# Redesigning a minibinder for an ImmA/IrrE metallo-endopeptidase

The target was an ImmA/IrrE family metallo-endopeptidase from Eubacterium.

Target sequence: MSAYIEAAAIETLRKYKTADPFEILDLIKADVHFANMGTLRGLYHYVRRNVYVYIDCRLDHYNKRAVAAHELAHYVLHRTENRLFLNSSLYSTSRFEREANEFAAYLMWYGGEWQIEEFSGSSIREISCYTKIPVHYLELIL

Starting binder sequence: QTIEEKLKEYLEKTKNPDVKELVERVIEAVKEGKDYVPVLKEEAEKVEKREAKKEDVPGGVEAVYDAIVDIVEIIIGLR

Predicted structure:
């Protein structure tokens, strides 16, 4: 777990007054596309102050939201480092992709305004069902 | 027009040698029914490593990144 990633997600929620990554992407004027991405889950491209986001249309709604949060992470965390990110695996060894997954998890978590104490005795699958955060992302922060 | 035909047209318009290699390898993967995504990652990594070592990368990594986006758009039907 990374404290600076958690802080960045909280700051993002505070700055845009929403945790919905699609709303935030709209506020930053990102060009968002949904298409069959093959083995990619998503793609982020930043060129000449323009943000392009592509999301695999075959993902279910909650995974689409998670991927949108992941690609938003590149805008928030990685904008000055690389301009292209290919999201193809939840278990990436890339630092940038791991940080984007952690950011997505924190953004979705704090967007719900619940406390961990509310889930005492709950399995991660039960928490996932309740929060609508896919299990893999919860595993990164719980 | 097939994805392969569109990629061949893209290749014909390209002069950058790193982009040519990228597109050629993607065309090969598409023809063989293989996953093209590893090709994109490998070619990006090659130019990133050369740039980090301050070797000559015509047009910088930017040229390869732009081509990767163009290729993906062709394959997914946005172009």
């Amino acid at each position: 777990m990374s404290a600076y990633i958690e802080a960045a997600a909280i700051e993002t929620l505070r700055k845009y007054k929403t945790a919905d990554p699609f709303e935030i992407l709209d506020l930053i004027k990102a060009d968002v596309h949904f298409a069959n991405m093959g083995t990619l889950r998503g793609l982020y491209h930043y060129v000449r102050r323009n943000v392009y986001v592509y999301i695999d249309c075959r993902l279910d709604h909650y995974n689409k939201r998670a991927v949108a949060a992941h690609e938003l992470a590149h805008y928030v965390l990685h904008r000055t480092e690389n301009r292209l990110f290919l999201n193809s695996s939840l278990y990436s060894t890339s630092r940038f992709e791991r940080e984007a997954n952690e950011f997505a998890a924190y953004l979705m978590w704090y967007g719900g305004e619940w406390q961990i104490e509310e889930f005492s005795g709950s399995s991660i699958r039960e928490i996932s069902c309740y929060t609508k955060i896919p299990v893999h992302y919860l595993e990164l922060i719980l | 027009q097939t994805i392969e035909e569109k990629l061949k047209e893209y290749l014909e318009k390209t002069k950058n040698p790193d982009v040519k290699e990228l597109v050629e390898r993607v065309i090969e993967a598409v023809k063989e029914g293989k996953d093209y995504v590893p090709v994109l990652k490998e070619e990006a990594e090659k130019v990133e490593k050369r740039e980090a070592k301050k070797e000559d990368v015509p047009g910088g990594v930017e040229a390869v990144y732009d081509a990767i986006v163009d290729i993906v758009e062709i394959i997914i039907g946005l172009r």

All structures and binding outcomes here were computed, not measured.

## Trial 1: D35N/I68L

The binder's Asp35, in a loop, hydrogen-bonded to target Thr39, while Ile68 on helix 4 lay against target Leu84. Under D35N/I68L, predicted affinity went down sharply. The variant could not be placed reliably on the target, so there were no new contacts to inspect. Both replacements looked conservative, and I could not tell whether the lost charge or the shifted branch was responsible.

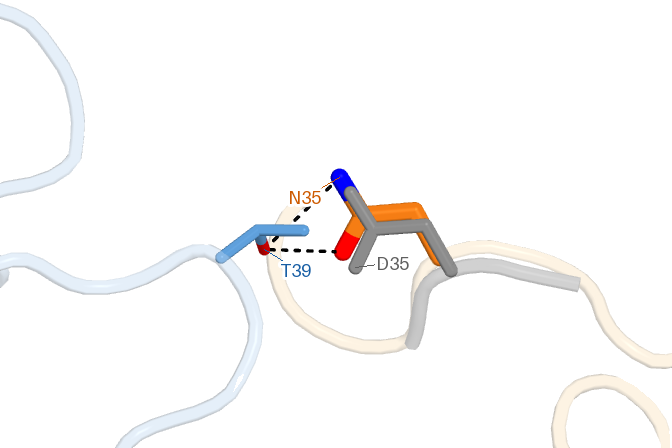
D35N beside target Thr39, with the old side chain in gray, the new one in orange and the target in blue. Here and below, any dashes link polar atoms that lie close in one sampled model; the text counts only contacts that most of the models share.

## Trial 2: K49E

This replacement reversed the charge of Lys49, on binder helix 3, which had no lasting contact with the target. K49E was expected to leave binding about as it was. The glutamate found no partner either, which probably explained the indifference. The starting design remained the incumbent.

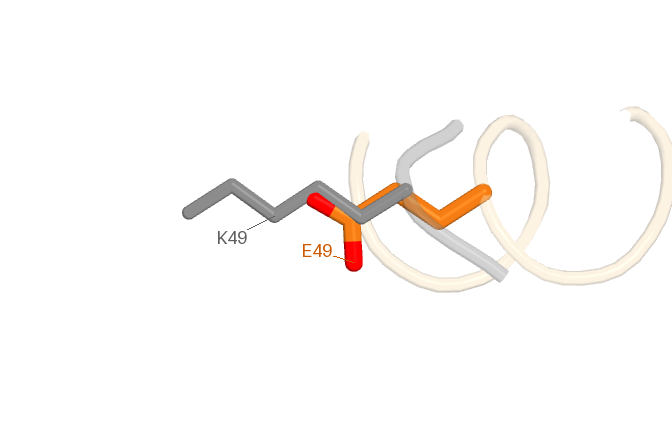
K49E, with no target residue near enough to show.

## Trial 3: V57I

Val57 sat in a binder loop, away from the target, and isoleucine added a single carbon. As I read the prediction, V57I was a gain for binding, and it became the incumbent. Ile57 did not engage the target either, so the contacts offered no explanation. Better packing within the binder was one possibility.

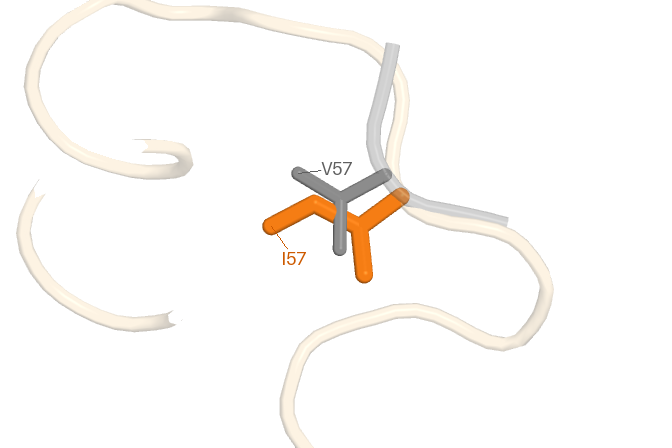
V57I, with no target residue in drawing range.

## Trial 4: Y65Q

Tyr65, on binder helix 4, hydrogen-bonded to target Asn82 and leaned on Arg83 and Leu84. The Y65Q variant's predicted affinity was roughly maintained, and the incumbent stayed. Glutamine kept the bond and the Leu84 contact but let go of Arg83, while binder Asp66 gained a hydrogen bond to target His45. The aromatic ring seemed dispensable.

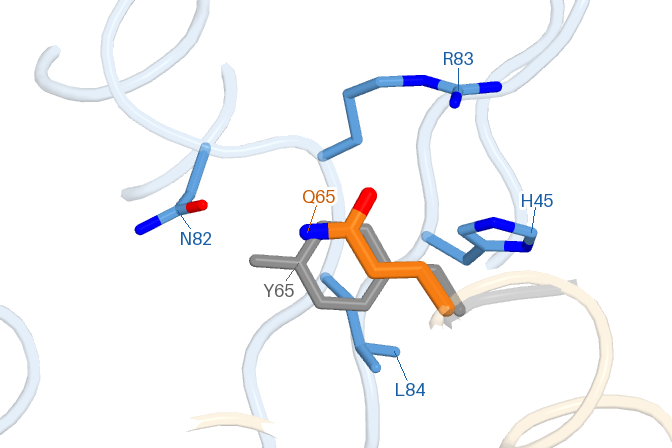
Y65Q among target His45, Asn82, Arg83 and Leu84.

## Trial 5: E73Y

Glu73, further along binder helix 4, rested against target Tyr54 and hydrogen-bonded to it. Under E73Y, modelled affinity fell steeply.

The tyrosine kept both interactions, and contacts even appeared with target Leu40 and the backbone of Leu86. However, binder Tyr65, Ile76 and Leu78 lost their respective contacts with target Asn82, Ala35 and His33. I suspected that the bulky ring had changed how the helix was seated.

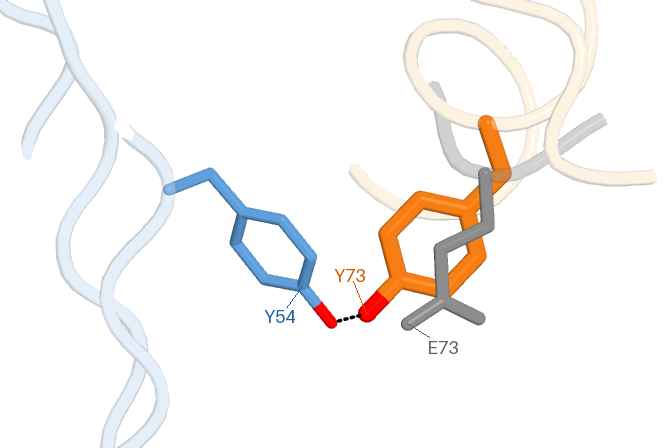
E73Y next to target Tyr54.

## Trial 6: Y36R

Tyr36, on binder helix 3, made a hydrogen bond to the backbone of target Met37. Y36R was expected to weaken binding greatly. Arginine, although a good hydrogen-bond donor, settled on nothing in the target. Its flexible chain probably could not hold a polar group in position as the rigid ring had.

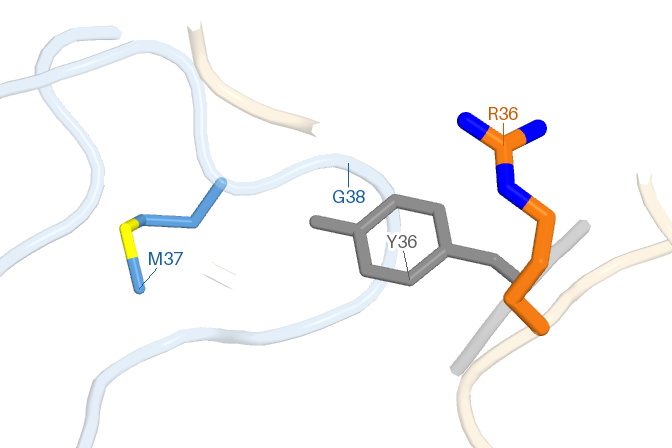
Y36R near target Met37 and Gly38.

## Trial 7: E62I/I76L

On binder helix 4, Glu62 formed a salt bridge with target Arg83, and Ile76 nestled against target Ala35 and Met37. To my eye, E62I/I76L was a predicted loss for binding.

Ile62 still touched Arg83 but could not pair with its charge, and Leu76 exchanged Ala35 for Asn36. Binder Leu78 moved from target His33 to Ala35, while binder Tyr36 and Val37 lost contacts with target Met37 and Thr39. This trial alone could not apportion the blame.

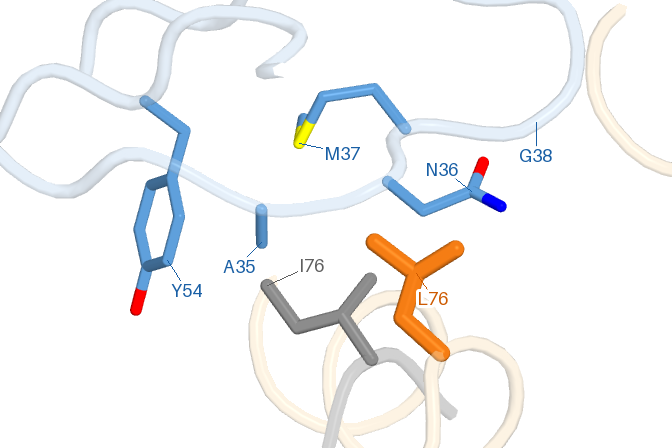
I76L with target Ala35, Asn36, Met37, Gly38 and Tyr54.

## Trial 8: V72W

Val72, on binder helix 4, met Leu43 on a target strand. The V72W variant's computed affinity decreased severely. The indole reached target Met37 and Tyr54 as well as Leu43, but binder Asp35 came away from target Thr39, and binder Tyr36 lost its backbone hydrogen bond. The larger side chain apparently wedged apart the neighboring polar contacts.

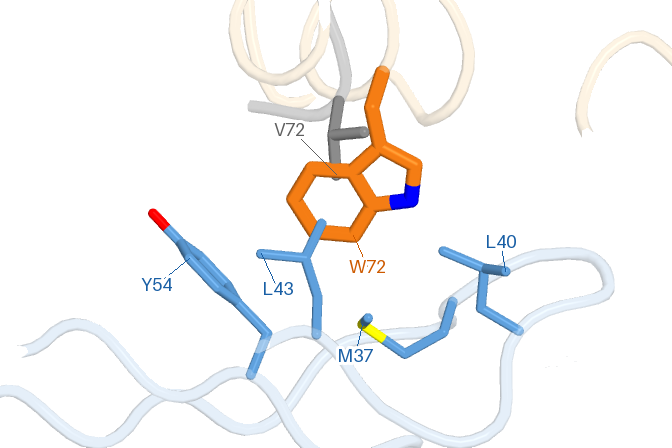
V72W among target Met37, Leu40, Leu43 and Tyr54.

## Trial 9: L78M

Leu78, in the binder's C-terminal loop, lay against target His33 and Tyr54. Under L78M, predicted affinity went down. Methionine reached the same rings, but binder Glu73 no longer packed against Tyr54, and binder Tyr65 lost its bond to target Asn82. The branched leucine may have steadied this end better than a more flexible chain could.

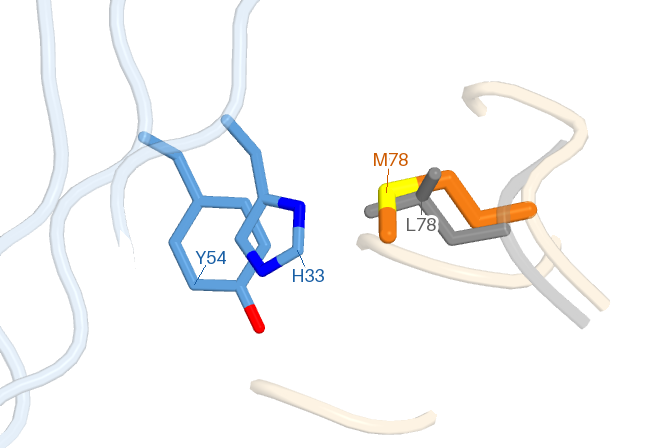
L78M beside target His33 and Tyr54.

## Trial 10: I76L

Here binder Ile76, the partner of target Ala35 and Met37, was replaced by itself. I76L was expected to weaken binding substantially. Leucine held Met37 but ceded Ala35 to binder Leu78, and the hydrogen bonds from binder Tyr36 and Tyr65 disappeared.

Since the two side chains are isomers, shape was the likely cause. This replacement could account for the loss in trial 7, where E62I had, if anything, softened the damage.

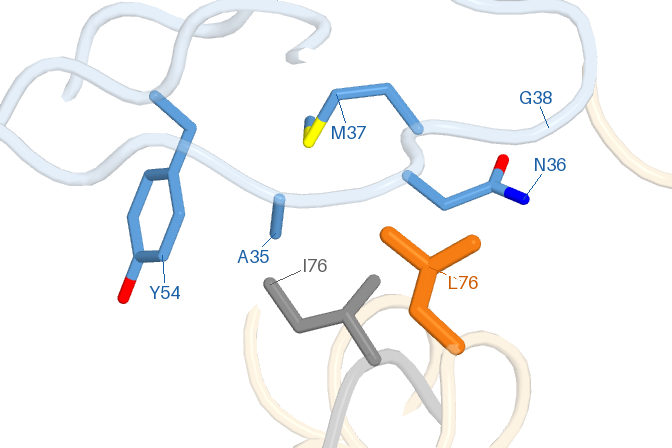
I76L facing target Ala35 through Gly38, and Tyr54.

## Trial 11: K41P

Lys41, on binder helix 3, ran along target Leu86 and hydrogen-bonded to Ser88. I read K41P as a heavy loss for predicted binding. No trustworthy arrangement of the complex emerged. Proline lacks both lysine's reach and the backbone NH that a helix relies on, so it probably removed the contacts and distorted their support.

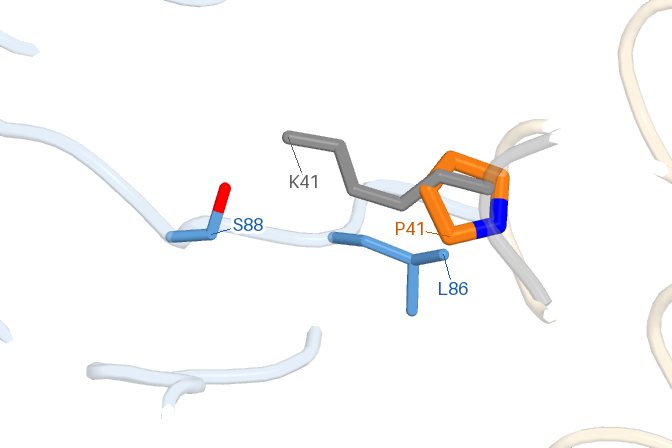
K41P laid onto the earlier design's pose, with target Leu86 and Ser88.

## Trial 12: V69P

Val69, in the middle of binder helix 4, touched target His45 and Tyr54. The V69P variant's modelled affinity decreased markedly. Proline retained only His45, and binder Tyr65 lost its bond to target Asn82. Strain in the helix seemed the likeliest reason.

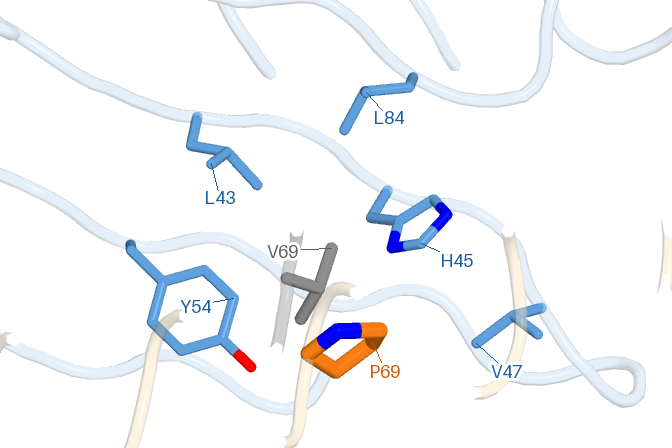
V69P with target Leu43, His45, Val47, Tyr54 and Leu84.

## Trial 13: V69A/I71A

These replacements shortened the same Val69, against target His45 and Tyr54, and its helix neighbor Ile71, which had no stable target partner. Under V69A/I71A, predicted affinity went up, and both joined V57I in the incumbent.

Ala69 kept only His45, which now also hydrogen-bonded to binder Asp66. Alanine is small and favors helices, so it may have allowed a closer or steadier fit, though neither replacement could be credited alone. Ala69 had given up Tyr54 just as proline had, which supported a backbone explanation for trial 12.

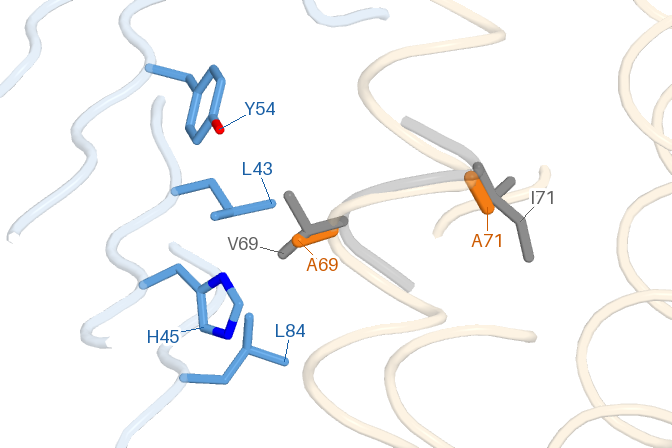
V69A/I71A with target Leu43, His45, Tyr54 and Leu84.

## Trial 14: A44K

Ala44, on binder helix 3, made no persistent contact with the target. A44K was expected to improve binding, and it was carried into the incumbent. The lysine reached target Leu84, already flanked by binder Tyr65 and Ile68. No salt bridge appeared, so I attributed the gain tentatively to its long aliphatic stem covering the leucine.

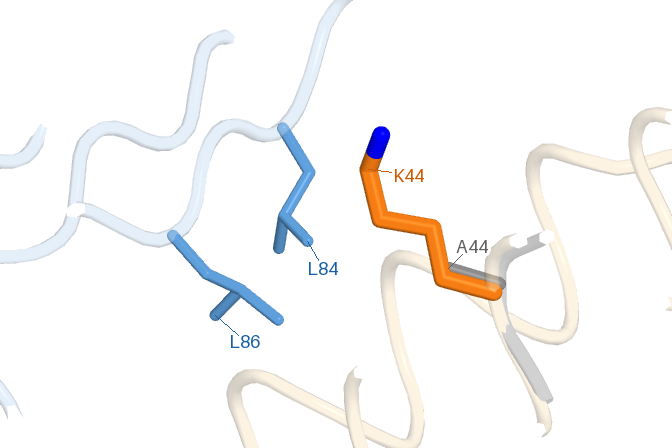
A44K near target Leu84 and Leu86.

## Trial 15: E73W

Binder Glu73 was still lying against target Tyr54 and hydrogen-bonding to it. As I saw it, E73W was a loss for computed binding. Tryptophan preserved both interactions, and binder Ile76 also reached Tyr54, so the contacts did not explain the decline. Taken with E73Y, it suggested that the site preferred a slim or acidic side chain to an aromatic one.

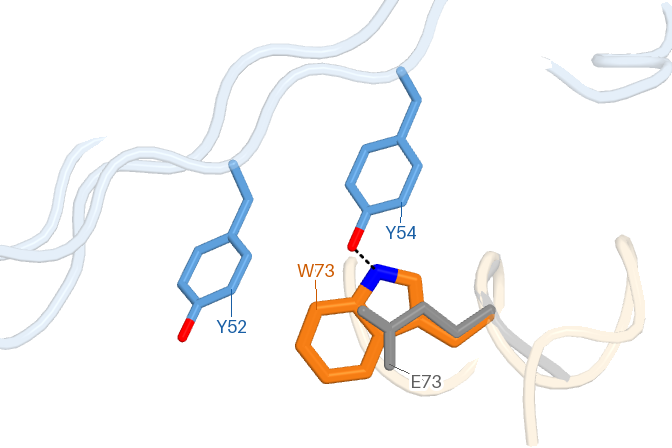
E73W beside target Tyr52 and Tyr54.

## Trial 16: Y65R

In this incumbent, binder Tyr65 hydrogen-bonded to target Asn82 and touched Leu84. The Y65R variant's predicted affinity decreased. Arginine kept those contacts and added packing against Asn82, leaving no obvious defect. A positive charge close to target Arg83 may have been unfavorable.

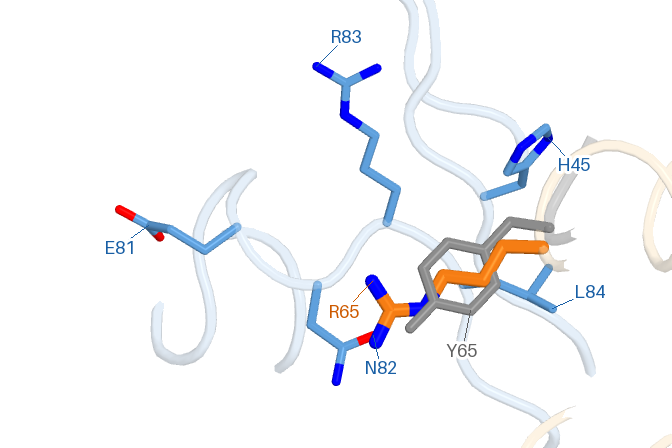
Y65R with target His45 and Glu81 through Leu84.

## Trial 17: Y65Q

Glutamine again replaced binder Tyr65, the partner of target Asn82 and Leu84, now in the newer background. Under Y65Q, modelled affinity held about steady, and the incumbent kept its tyrosine.

Gln65 retained both partners and touched target Arg83, which also formed a salt bridge with binder Asp66. The additions brought no evident benefit. A neutral hydrogen-bonding side chain appeared sufficient here.

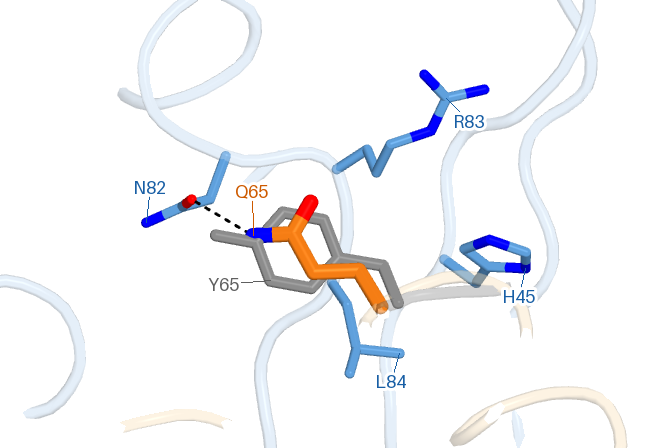
Y65Q alongside target His45, Asn82, Arg83 and Leu84.

## Trial 18: E62M

By now Glu62, on binder helix 4, only grazed target Arg83. E62M was expected to weaken binding considerably. Methionine found no lasting partner, and binder Tyr65 lost its bond to target Asn82.

These small changes hardly explained so large a drop. Longer-range attraction to Arg83 might have mattered, but E62I had removed the same charge without apparent added harm in trial 7, so I left the cause open.

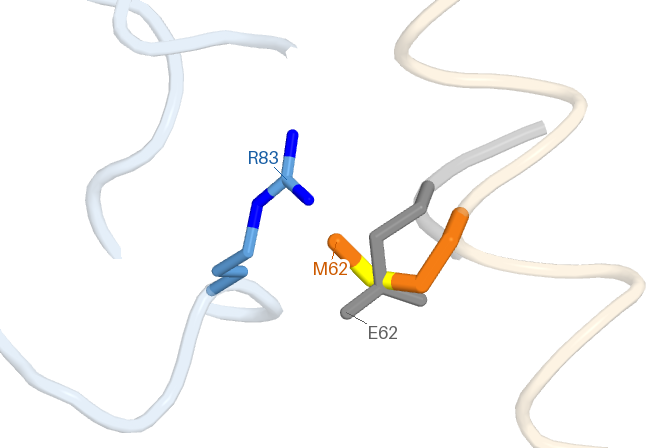
E62M near target Arg83.

## The design carrying A44K/V57I/V69A/I71A

The best design was the incumbent from trial 14. It was predicted to bind far better than the starting design, and its interface was modelled with confidence.

Final binder sequence: QTIEEKLKEYLEKTKNPDVKELVERVIEAVKEGKDYVPVLKEEKEKVEKREAKKEDIPGGVEAVYDAIADAVEIIIGLR

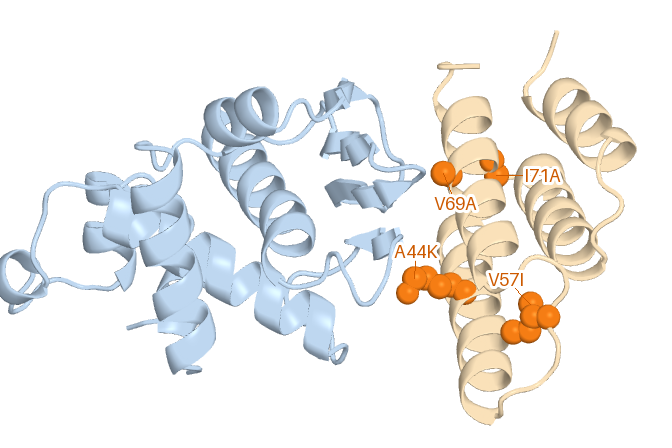
The final complex, with the target in pale blue, the binder in pale orange and side chains that differ from the start as orange spheres.

## What this target wanted from a binder

The predictions favored closely fitted nonpolar side chains along binder helix 4 and its tail, facing the target's strands. Ile68 met target Leu84, Ala69 met His45, Val72 met Leu43, Ile76 met Ala35 and Met37, and Leu78 met His33 and Tyr54. From binder helix 3, Val37 covered target Thr39 and Leu40, while the long Lys41 and Lys44 reached target Leu86 and Leu84.

Hydrogen bonds surrounded this packing, running from binder Asp35 to target Thr39, Tyr36 to the Met37 backbone, Lys41 to Ser88, Tyr65 to Asn82, Asp66 to His45 and Glu73 to Tyr54. Binder position 65 did best with a neutral polar residue, either tyrosine or glutamine, and glutamate was the safest choice at 62 and 73. Away from the interface, the predictions favored Ile57, as well as Ala71 when paired with Ala69.

They disfavored proline in the contacting helices, aromatic bulk at 72 or 73, arginine at 36 or 65, and methionine at 62 or 78. Even mild replacements such as I76L and the D35N/I68L pair were costly. Extra contacts often came at the expense of existing ones, so the predictions favored reaching the target from an unused position, as Lys44 did, over enlarging a side chain that already fitted.